# Side-chain changes in a minibinder against CheC

The target is CheC from *Lentibacillus cibarius*, a phosphatase that acts on the chemotaxis signalling protein CheY-P. The site is a largely helical surface with a nonpolar core and acidic residues around it.

Target sequence: MKRNNDLSEAQIDVLREVMNVGAGNAATSMSRLIDKKVEMQIPSVNMLPFEQVMDLFGGPDAPVAGMMVTVSGEVGGQVFFILNLDDAQTFLRKMTDQPFLRLQTGRMDELTQSALEEAGNMIICAYVAALSDFTGLSIRPSIPSVTIDMAGAMLSHGLIEVSPHTDFAIIMDTEISTSDVTNGMNGHFLFLPNPGSFNEFIKSVGMTCNG

Starting binder, 75 residues: MPSRAIEAALEIIERYLEEASRHPEDADKLFYKFLRELLGLAKEMSIDEFLDIIRLLIRAYRAVKRRERERRRRR

Computed backbone of the complex, before any changes:
Amino acid sequence: MKRNNDLSEAQIDVLREVMNVGAGNAATSMSRLIDKKVEMQIPSVNMLPFEQVMDLFGGPDAPVAGMMVTVSGEVGGQVFFILNLDDAQTFLRKMTDQPFLRLQTGRMDELTQSALEEAGNMIICAYVAALSDFTGLSIRPSIPSVTIDMAGAMLSHGLIEVSPHTDFAIIMDTEISTSDVTNGMNGHFLFLPNPGSFNEFIKSVGMTCNG
Amino acid sequence: MPSRAIEAALEIIERYLEEASRHPEDADKLFYKFLRELLGLAKEMSIDEFLDIIRLLIRAYRAVKRRERERRRRR
């Protein structure tokens, strides 16, 4: 049954093109937010076992900043946008004009939370809108939940909502750069579809799931 | 007064620490195995309780990895 959960090369190519539209829109919005030119490279798209997702961040204890959104409608699941803590710190220093701001796991001050919520809303909504426009499916995002935590805790939060038996995630990684090219950031956009939504999502990308 | 689900989750973490300490080369593989056991209990506790339990598992993981690094340095 689960043998046919893999995305075909054609489906990956389509998703890459759709996500590139979302990334372009997100980059434009971020440029206005931080008053600097933001570029996003063409994203890679992969389907990874859950065990490999945490390796992207350096393991389950790696500190990350994450923005999480529940999506509902014709496709449901959890969507994340994740930065490692150093990249998030650099971004927030620019966004809030606080060059000595330091991030740590745990509670956030009000300014940090508001900045992450605003950035998360812009980025995730751009990606979800691109997916919704392409698939023709109604996909409604919730208000973002933001946290600074260890990667294992953040991803486990999302897994509660979709299924404890979910074995994979769809990963769209992109390098985000500003005019300071030497310090590019890696943004990780993750989609954990609800089990029933996976087949509808795959079908809408123009391919039927054999099974 | 922890619930039955929290007590079961703490026993899972104790088993992880015991097994991963015996086989520190398997600490990563064992982490994912025990994470899935904990996910099976997630509906029996609040989100905050569950995330606290996951953070405890991650601390156990970190402790095993730290001891493995120290052992490597001695030899």
């Amino acid at each position: 049954m689960k043998r046919n959960n893999d995305l075909s090369e054609a489906q990956i190519d389509v998703l890459r093109e759709v996500m590139n539209v979302g990334a372009g829109n997100a980059a434009t919005s971020m440029s206005r937010l931080i008053d600097k030119k933001v570029e996003m490279q063409i994203p890679s798209v992969n389907m990874l076992p859950f065990e490999q997702v945490m390796d992207l961040f350096g393991g389950p204890d790696a500190p990350v900043a994450g923005m999480m959104v529940t999506v509902s409608g014709e496709v449901g699941g959890q969507v994340f946008f994740i930065l490692n803590l150093d990249d998030a710190q650099t971004f927030l220093r620019k966004m809030t004009d606080q060059p000595f701001l330091r991030l740590q796991t745990g509670r956030m001050d009000e300014l940090t939370q508001s900045a992450l919520e605003e950035a998360g809303n812009m980025i995730i909504c751009a990606y979800v809108a691109a997916l919704s426009d392409f698939t023709g499916l109604s996909i409604r995002p919730s208000i973002p939940s933001v946290t600074i935590d260890m990667a294992g805790a953040m991803l486990s939060h999302g897994l509660i909502e979709v299924s404890p038996h979910t074995d994979f995630a769809i990963i769209m990684d992109t390098e985000i750069s500003t005019s300071d090219v030497t310090n590019g950031m890696n943004g990780h956009f993750l989609f954990l579809p609800n089990p029933g939504s996976f087949n509808e999502f795959i079908k809408s990308v123009g391919m039927t799931c054999n099974g | 007064m922890p619930s039955r689900a929290i007590e079961a989750a703490l026993e899972i973490i104790e088993r992880y620490l015991e097994e991963a300490s015996r086989h520190p080369e398997d600490a990563d593989k064992l982490f994912y195995k025990f994470l899935r056991e904990l996910l099976g209990l997630a509906k029996e506790m609040s989100i905050d309780e569950f995330l606290d339990i996951i953070r405890l598992l991650i601390r156990a993981y970190r402790a095993v990895k730290r001891r493995e690094r120290e052992r490597r340095r001695r030899r």

Target helices supply F50, M54, A153, L155, L159 and I160, along with G152, the polar S156 and H157, and the acidic E51 and D55. A strand adds D149 and M150, and loops add P60, D61, P164 and T166. The binder meets this surface with its second and third helices. All structures and effects described here are a model's predictions, plausible but untested by experiment.

## Round 1

Three binder mutations, G to W at position 40, I to W at position 58 and Y to W at position 61, are predicted to destabilize the complex severely. In the starting design, binder I58 nestles among target P60, D61, M150, G152 and A153, where tryptophan may be too bulky. The variant cannot be placed reliably, so contacts cannot confirm this. The starting design remains the parent sequence.

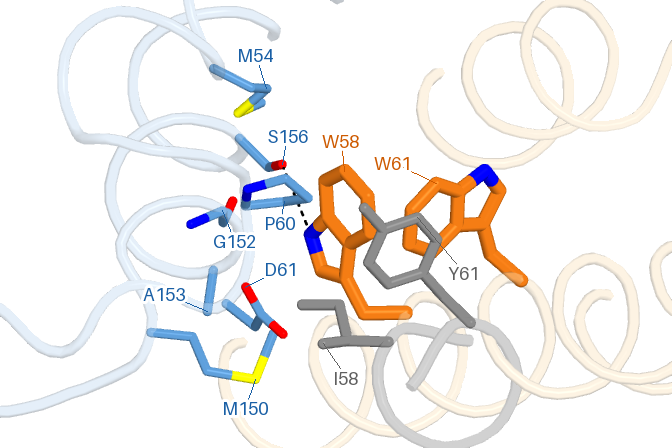
I to W at position 58 and Y to W at position 61 near target P60, D61 and M150, with old side chains gray, new ones orange and target residues blue. Dashes in these pictures mark polar contacts in a single prediction; the text follows the consensus of the predictions, so the two can differ.

## Round 2

With F to M at position 31, L to V at position 35 and R to Y at position 62, the design is far less likely to bind, by the model. In the parent, binder F31 and L35 cover target M54, P60 and F50, while binder R62 pairs with target D61. Smaller hydrophobes and a lost charge could both hurt, but no dependable structure emerges. The mutations are dropped.

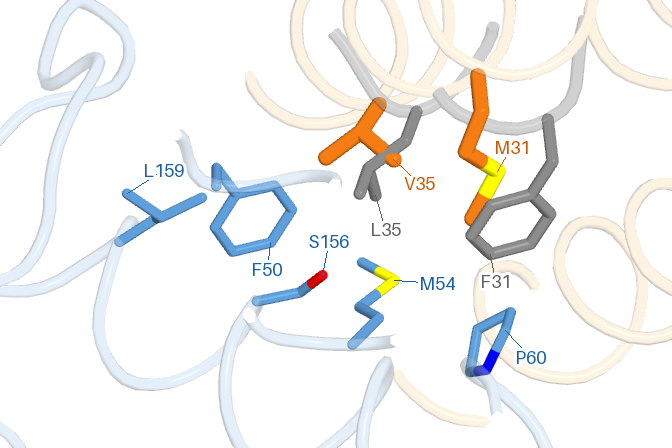
L to V at position 35 and F to M at position 31, beside target F50, M54 and P60.

## Round 3

A large predicted destabilization follows L to Y at position 51, I to L at position 58 and R to H at position 62. Binder Y51 gains a hydrogen bond to target H157, but L58 loses target D61 and G152, and H62 trades the salt bridge with D61 for a hydrogen bond. Contacts with target F50, S156 and P164 also lapse, suggesting a looser fit overall. The parent sequence stays.

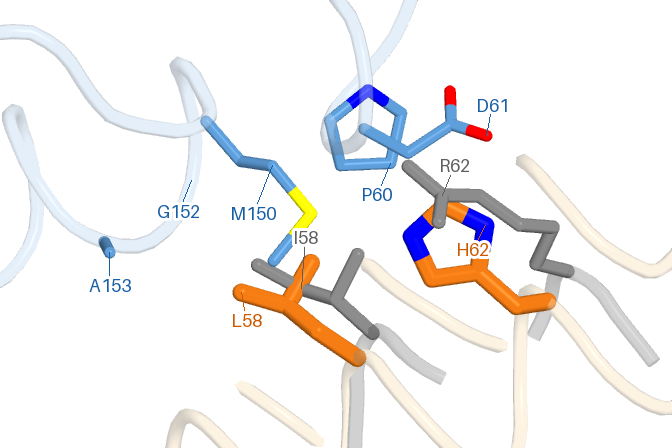
I to L at position 58 and R to H at position 62, with target P60, D61 and M150.

## Round 4

Changing F to Y at position 50, I to Y at position 58 and R to K at position 62 makes binding much less likely, by the model, and the variant is discarded. Its placement is uncertain. Binder F50 originally lies against target S156 and I160, where a hydroxyl may be costly to bury, and a ring at binder position 58 may crowd its niche.

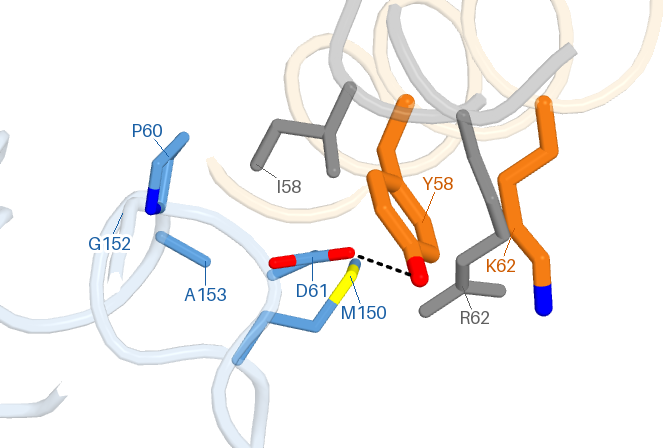
I to Y at position 58 and R to K at position 62, near target P60, D61 and M150.

## Round 5

Predicted stability is about the same after Y to N at position 32, R to H at position 55 and Y to I at position 61. Binder N32 keeps the hydrogen bond to the target E51 backbone but loses target M54. Binder H55 hydrogen-bonds to target D149 in place of a salt bridge, and I61 still touches target P60. Binder D28 also reaches P60, though close to the like-charged target D61. Gains and losses may cancel, and the parent is kept.

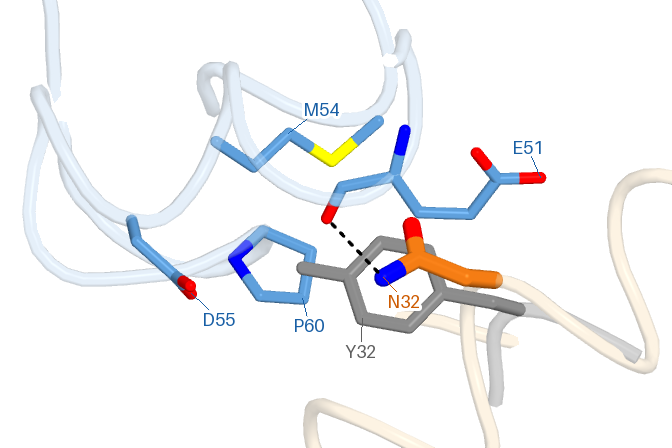
Y to N at position 32, beside target E51 and M54.

## Round 6

The combination of Y to F at position 32, A to L at position 42 and Y to P at position 61 is predicted to destabilize the complex greatly and is not retained. No reliable arrangement is found. Proline may distort the third helix where binder Y61 met target P60, and leucine may not fit where binder A42 met target I160.

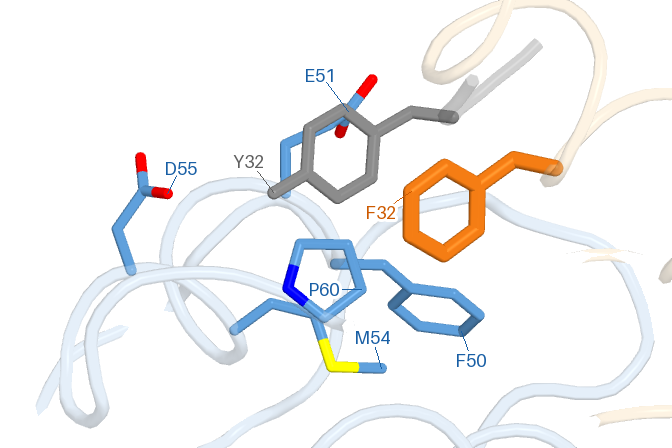
Y to F at position 32, with target F50, E51 and M54.

## Round 7

After R to K at position 36, L to M at position 51 and I to V at position 54, the design is about as likely to bind, by the model. Binder K36 loses arginine's salt bridge to target E51, while M51 keeps target H157 and adds A153. Binder V54 still meets target A153 and S156. The salt bridge seems dispensable, or its loss is offset. The parent sequence is unchanged.

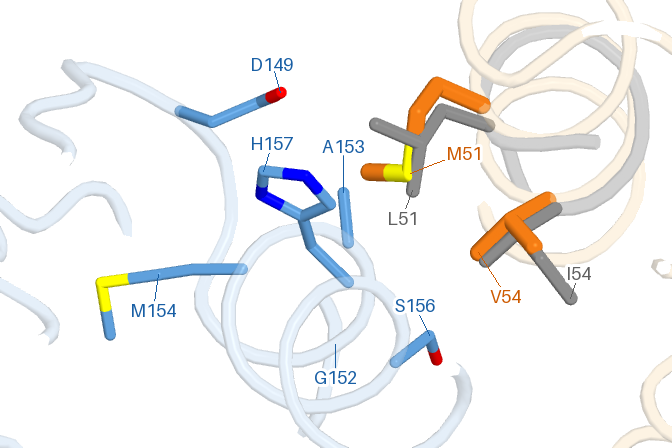
I to V at position 54 and L to M at position 51, near target A153, S156 and H157.

## Round 8

Mutating F to W at position 31, L to M at position 35 and I to L at position 47 is predicted to stabilize the complex. The larger ring of binder W31 retains target M54 and P60 and extends to G152. Flexible binder M35 keeps target F50 and reaches L159, while binder L47 stays against target H157. Fuller coverage of the nonpolar core probably helps, although no mutation is isolated. This variant becomes the parent sequence.

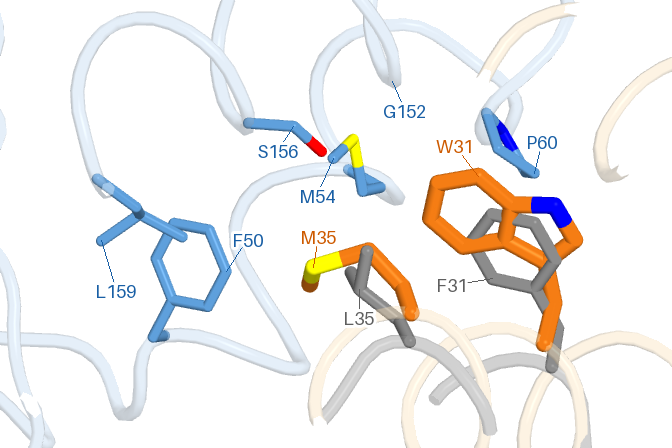
F to W at position 31 and L to M at position 35, with target F50, M54, G152 and L159.

## Round 9

The modelled likelihood of binding hardly moves with D to N at position 28, G to K at position 40 and R to Y at position 55. Binder N28 gains a hydrogen bond to target D55, and K40 makes no lasting contact. Binder Y55 exchanges the salt bridge to target D149 for a hydrogen bond and broader packing, while binder L51 loses target H157. These trades appear to balance, and none is carried forward.

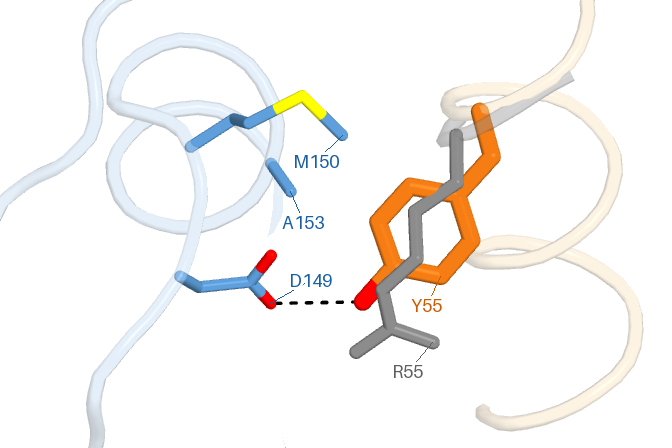
R to Y at position 55, beside target D149, M150 and A153.

## Round 10

Combining D to N at position 28, Y to M at position 32 and G to K at position 40 makes the design more likely to bind, by the model. Binder M32 gives up tyrosine's hydrogen bond to the target E51 backbone but adds nonpolar contact with target F50 and L155. Binder N28 touches target M54 and hydrogen-bonds to D55, which aspartate would tend to repel. Binder K29 now meets target E51, and R36 reaches target F50 and the T166 backbone.

Round 9 shared N28 and K40 without a gain, which points to M32, though its mutation at position 55 clouds the comparison. All three mutations enter the parent sequence.

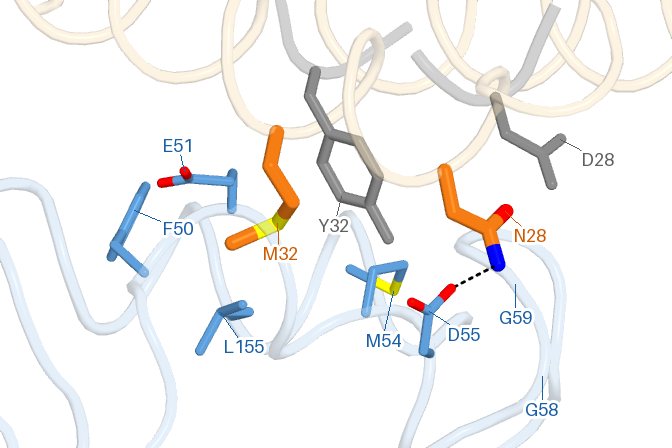
Y to M at position 32 and D to N at position 28, near target F50, M54, D55 and L155.

## Round 11

The complex is predicted to be destabilized by L to D at position 47, I to V at position 54 and I to V at position 58. Binder D47 loses leucine's contact with target H157, V54 loses target A153, and V58 falls short of target M150 and G152. Shorter side chains and a charge near target I160 plausibly loosen the third helix's fit. The parent is retained.

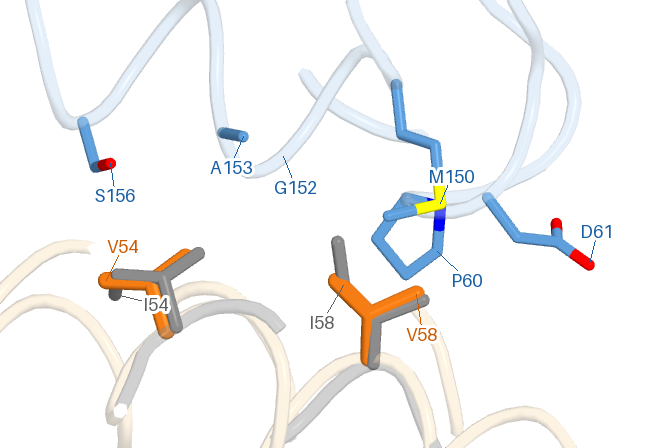
I to V at positions 58 and 54, with target P60, M150, A153 and S156.

## Round 12

With M to R at position 32, R to V at position 36 and K to W at position 43, binding is far less likely, by the model. Binder R32 forms a salt bridge with target D55 but leaves target F50, M54 and L155. Binder V36 cannot make arginine's hydrogen bonds to the target backbone at P164 and T166, and W43 only grazes target I160. The new charge pair apparently cannot repay these losses, and the variant is set aside.

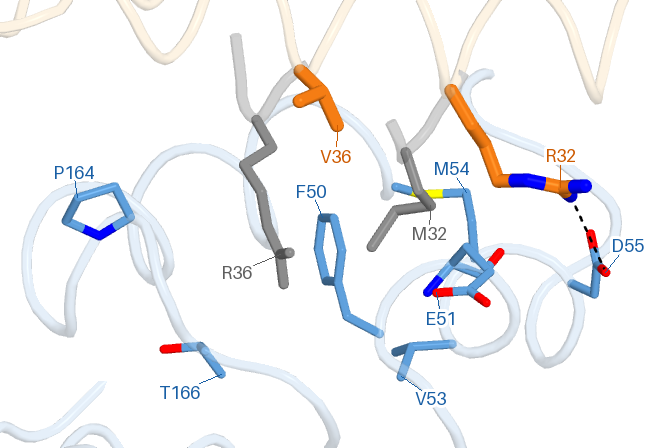
M to R at position 32 and R to V at position 36, near target F50, D55 and P164.

## Round 13

Together, R to H at position 36, F to L at position 50 and I to V at position 54 are predicted to destabilize the complex. Binder H36 keeps target F50 and the bond to the P164 backbone but misses T166. Binder L50 loses target S156, and V54 loses target A153. Reduced reach is a plausible common cause. The parent sequence stands.

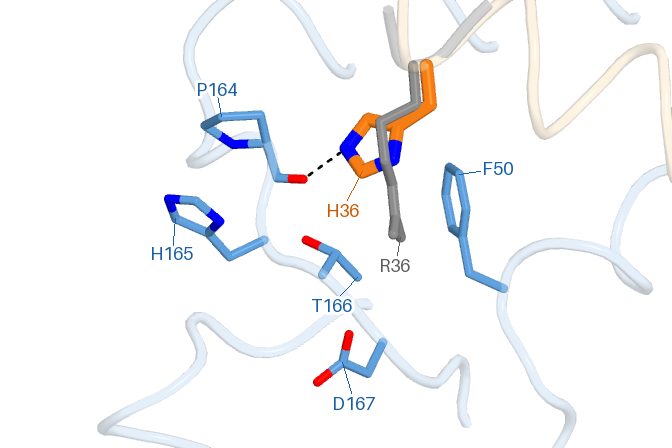
R to H at position 36, beside target F50, P164 and T166.

## Round 14

Changing S to T at position 46, I to V at position 54 and R to A at position 72 leaves predicted stability essentially level. Binder positions 46 and 72 have no persistent target contact before or after, and V54 preserves those with target A153 and S156. As in round 7, this valine seems tolerated, so it is unlikely to explain rounds 11 and 13 alone. The parent is kept.

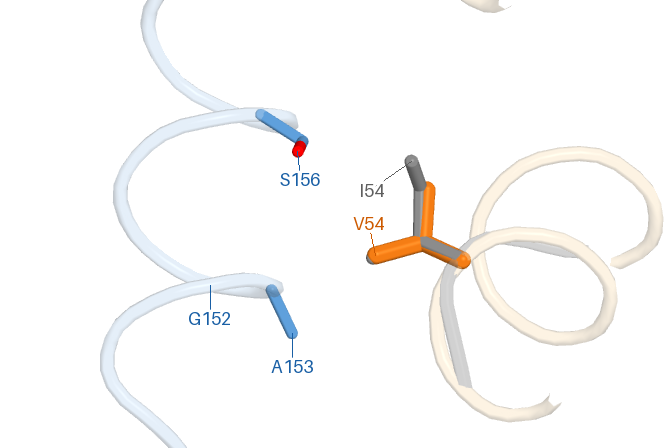
I to V at position 54, with target G152, A153 and S156.

## Round 15

A design carrying N to I at position 28, M to R at position 35 and R to V at position 36 is much less likely to bind, by the model. Binder I28 shifts to target P60 and forfeits the hydrogen bond to target D55. Binder R35 loses target S156 and brings a charge beside target F50, while V36 again lacks the bonds to the target loop. Any of these could contribute, and none is adopted.

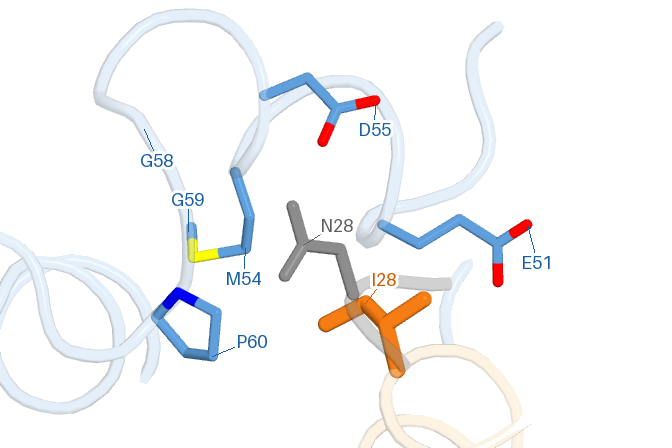
N to I at position 28, near target M54, D55 and P60.

## Round 16

Mutating M to H at position 32, Y to M at position 61 and R to Y at position 62 is predicted to destabilize the complex strongly. Binder H32 hydrogen-bonds to the target E51 backbone but loses target F50 and L155. Binder M61 keeps only target P60, and Y62 merely brushes target D61, where arginine made a salt bridge. Both lost packing and lost charge pairing may matter. The mutations are dropped.

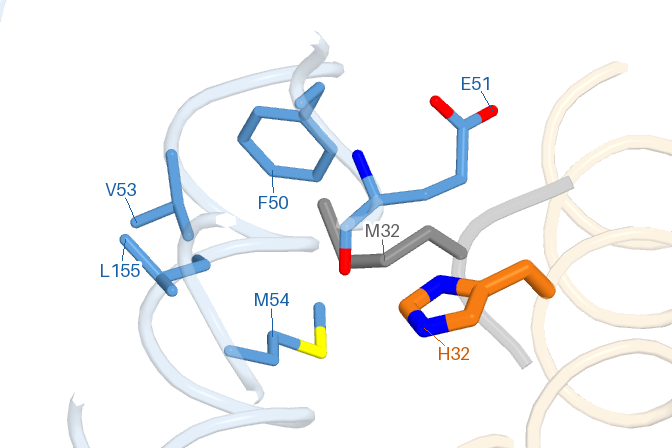
M to H at position 32, with target F50, E51, M54 and L155.

## What the target wants from a binder

The best design is the parent sequence from round 10, which is far more likely to bind than the start, by the model. It carries N28, W31, M32, M35, K40 and L47.

Final sequence: MPSRAIEAALEIIERYLEEASRHPEDANKLWMKFMRELLKLAKEMSLDEFLDIIRLLIRAYRAVKRRERERRRRR

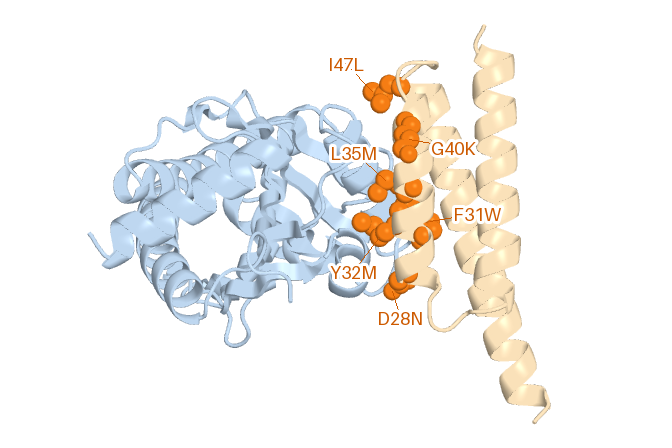
The whole final complex, with the target pale blue, the binder pale orange and side chains that differ from the start as orange spheres.

On the binder's second helix, the predictions favor a large aromatic at position 31 and flexible hydrophobes at 32 and 35, covering target F50, M54, P60 and L155. Beside them, they favor a neutral hydrogen-bonding residue at 28 for target D55 and, once M32 is present, a long donor at 36 for the target backbone at P164 and T166.

On the third helix, the favored pattern is nonpolar side chains at 47, 50, 51 and 54 along target A153 to I160, isoleucine at 58, and arginine at 62 opposite target D61. Binder position 55 appears to accept other hydrogen-bond partners for target D149, and 54 accepts valine.

The predictions disfavor variants that replace binder I58 or R62, put charge at 32, 35 or 47, shorten R36 to valine or histidine, or place proline in the third helix. Because the mutations came in groups, each of these single-position preferences remains an inference.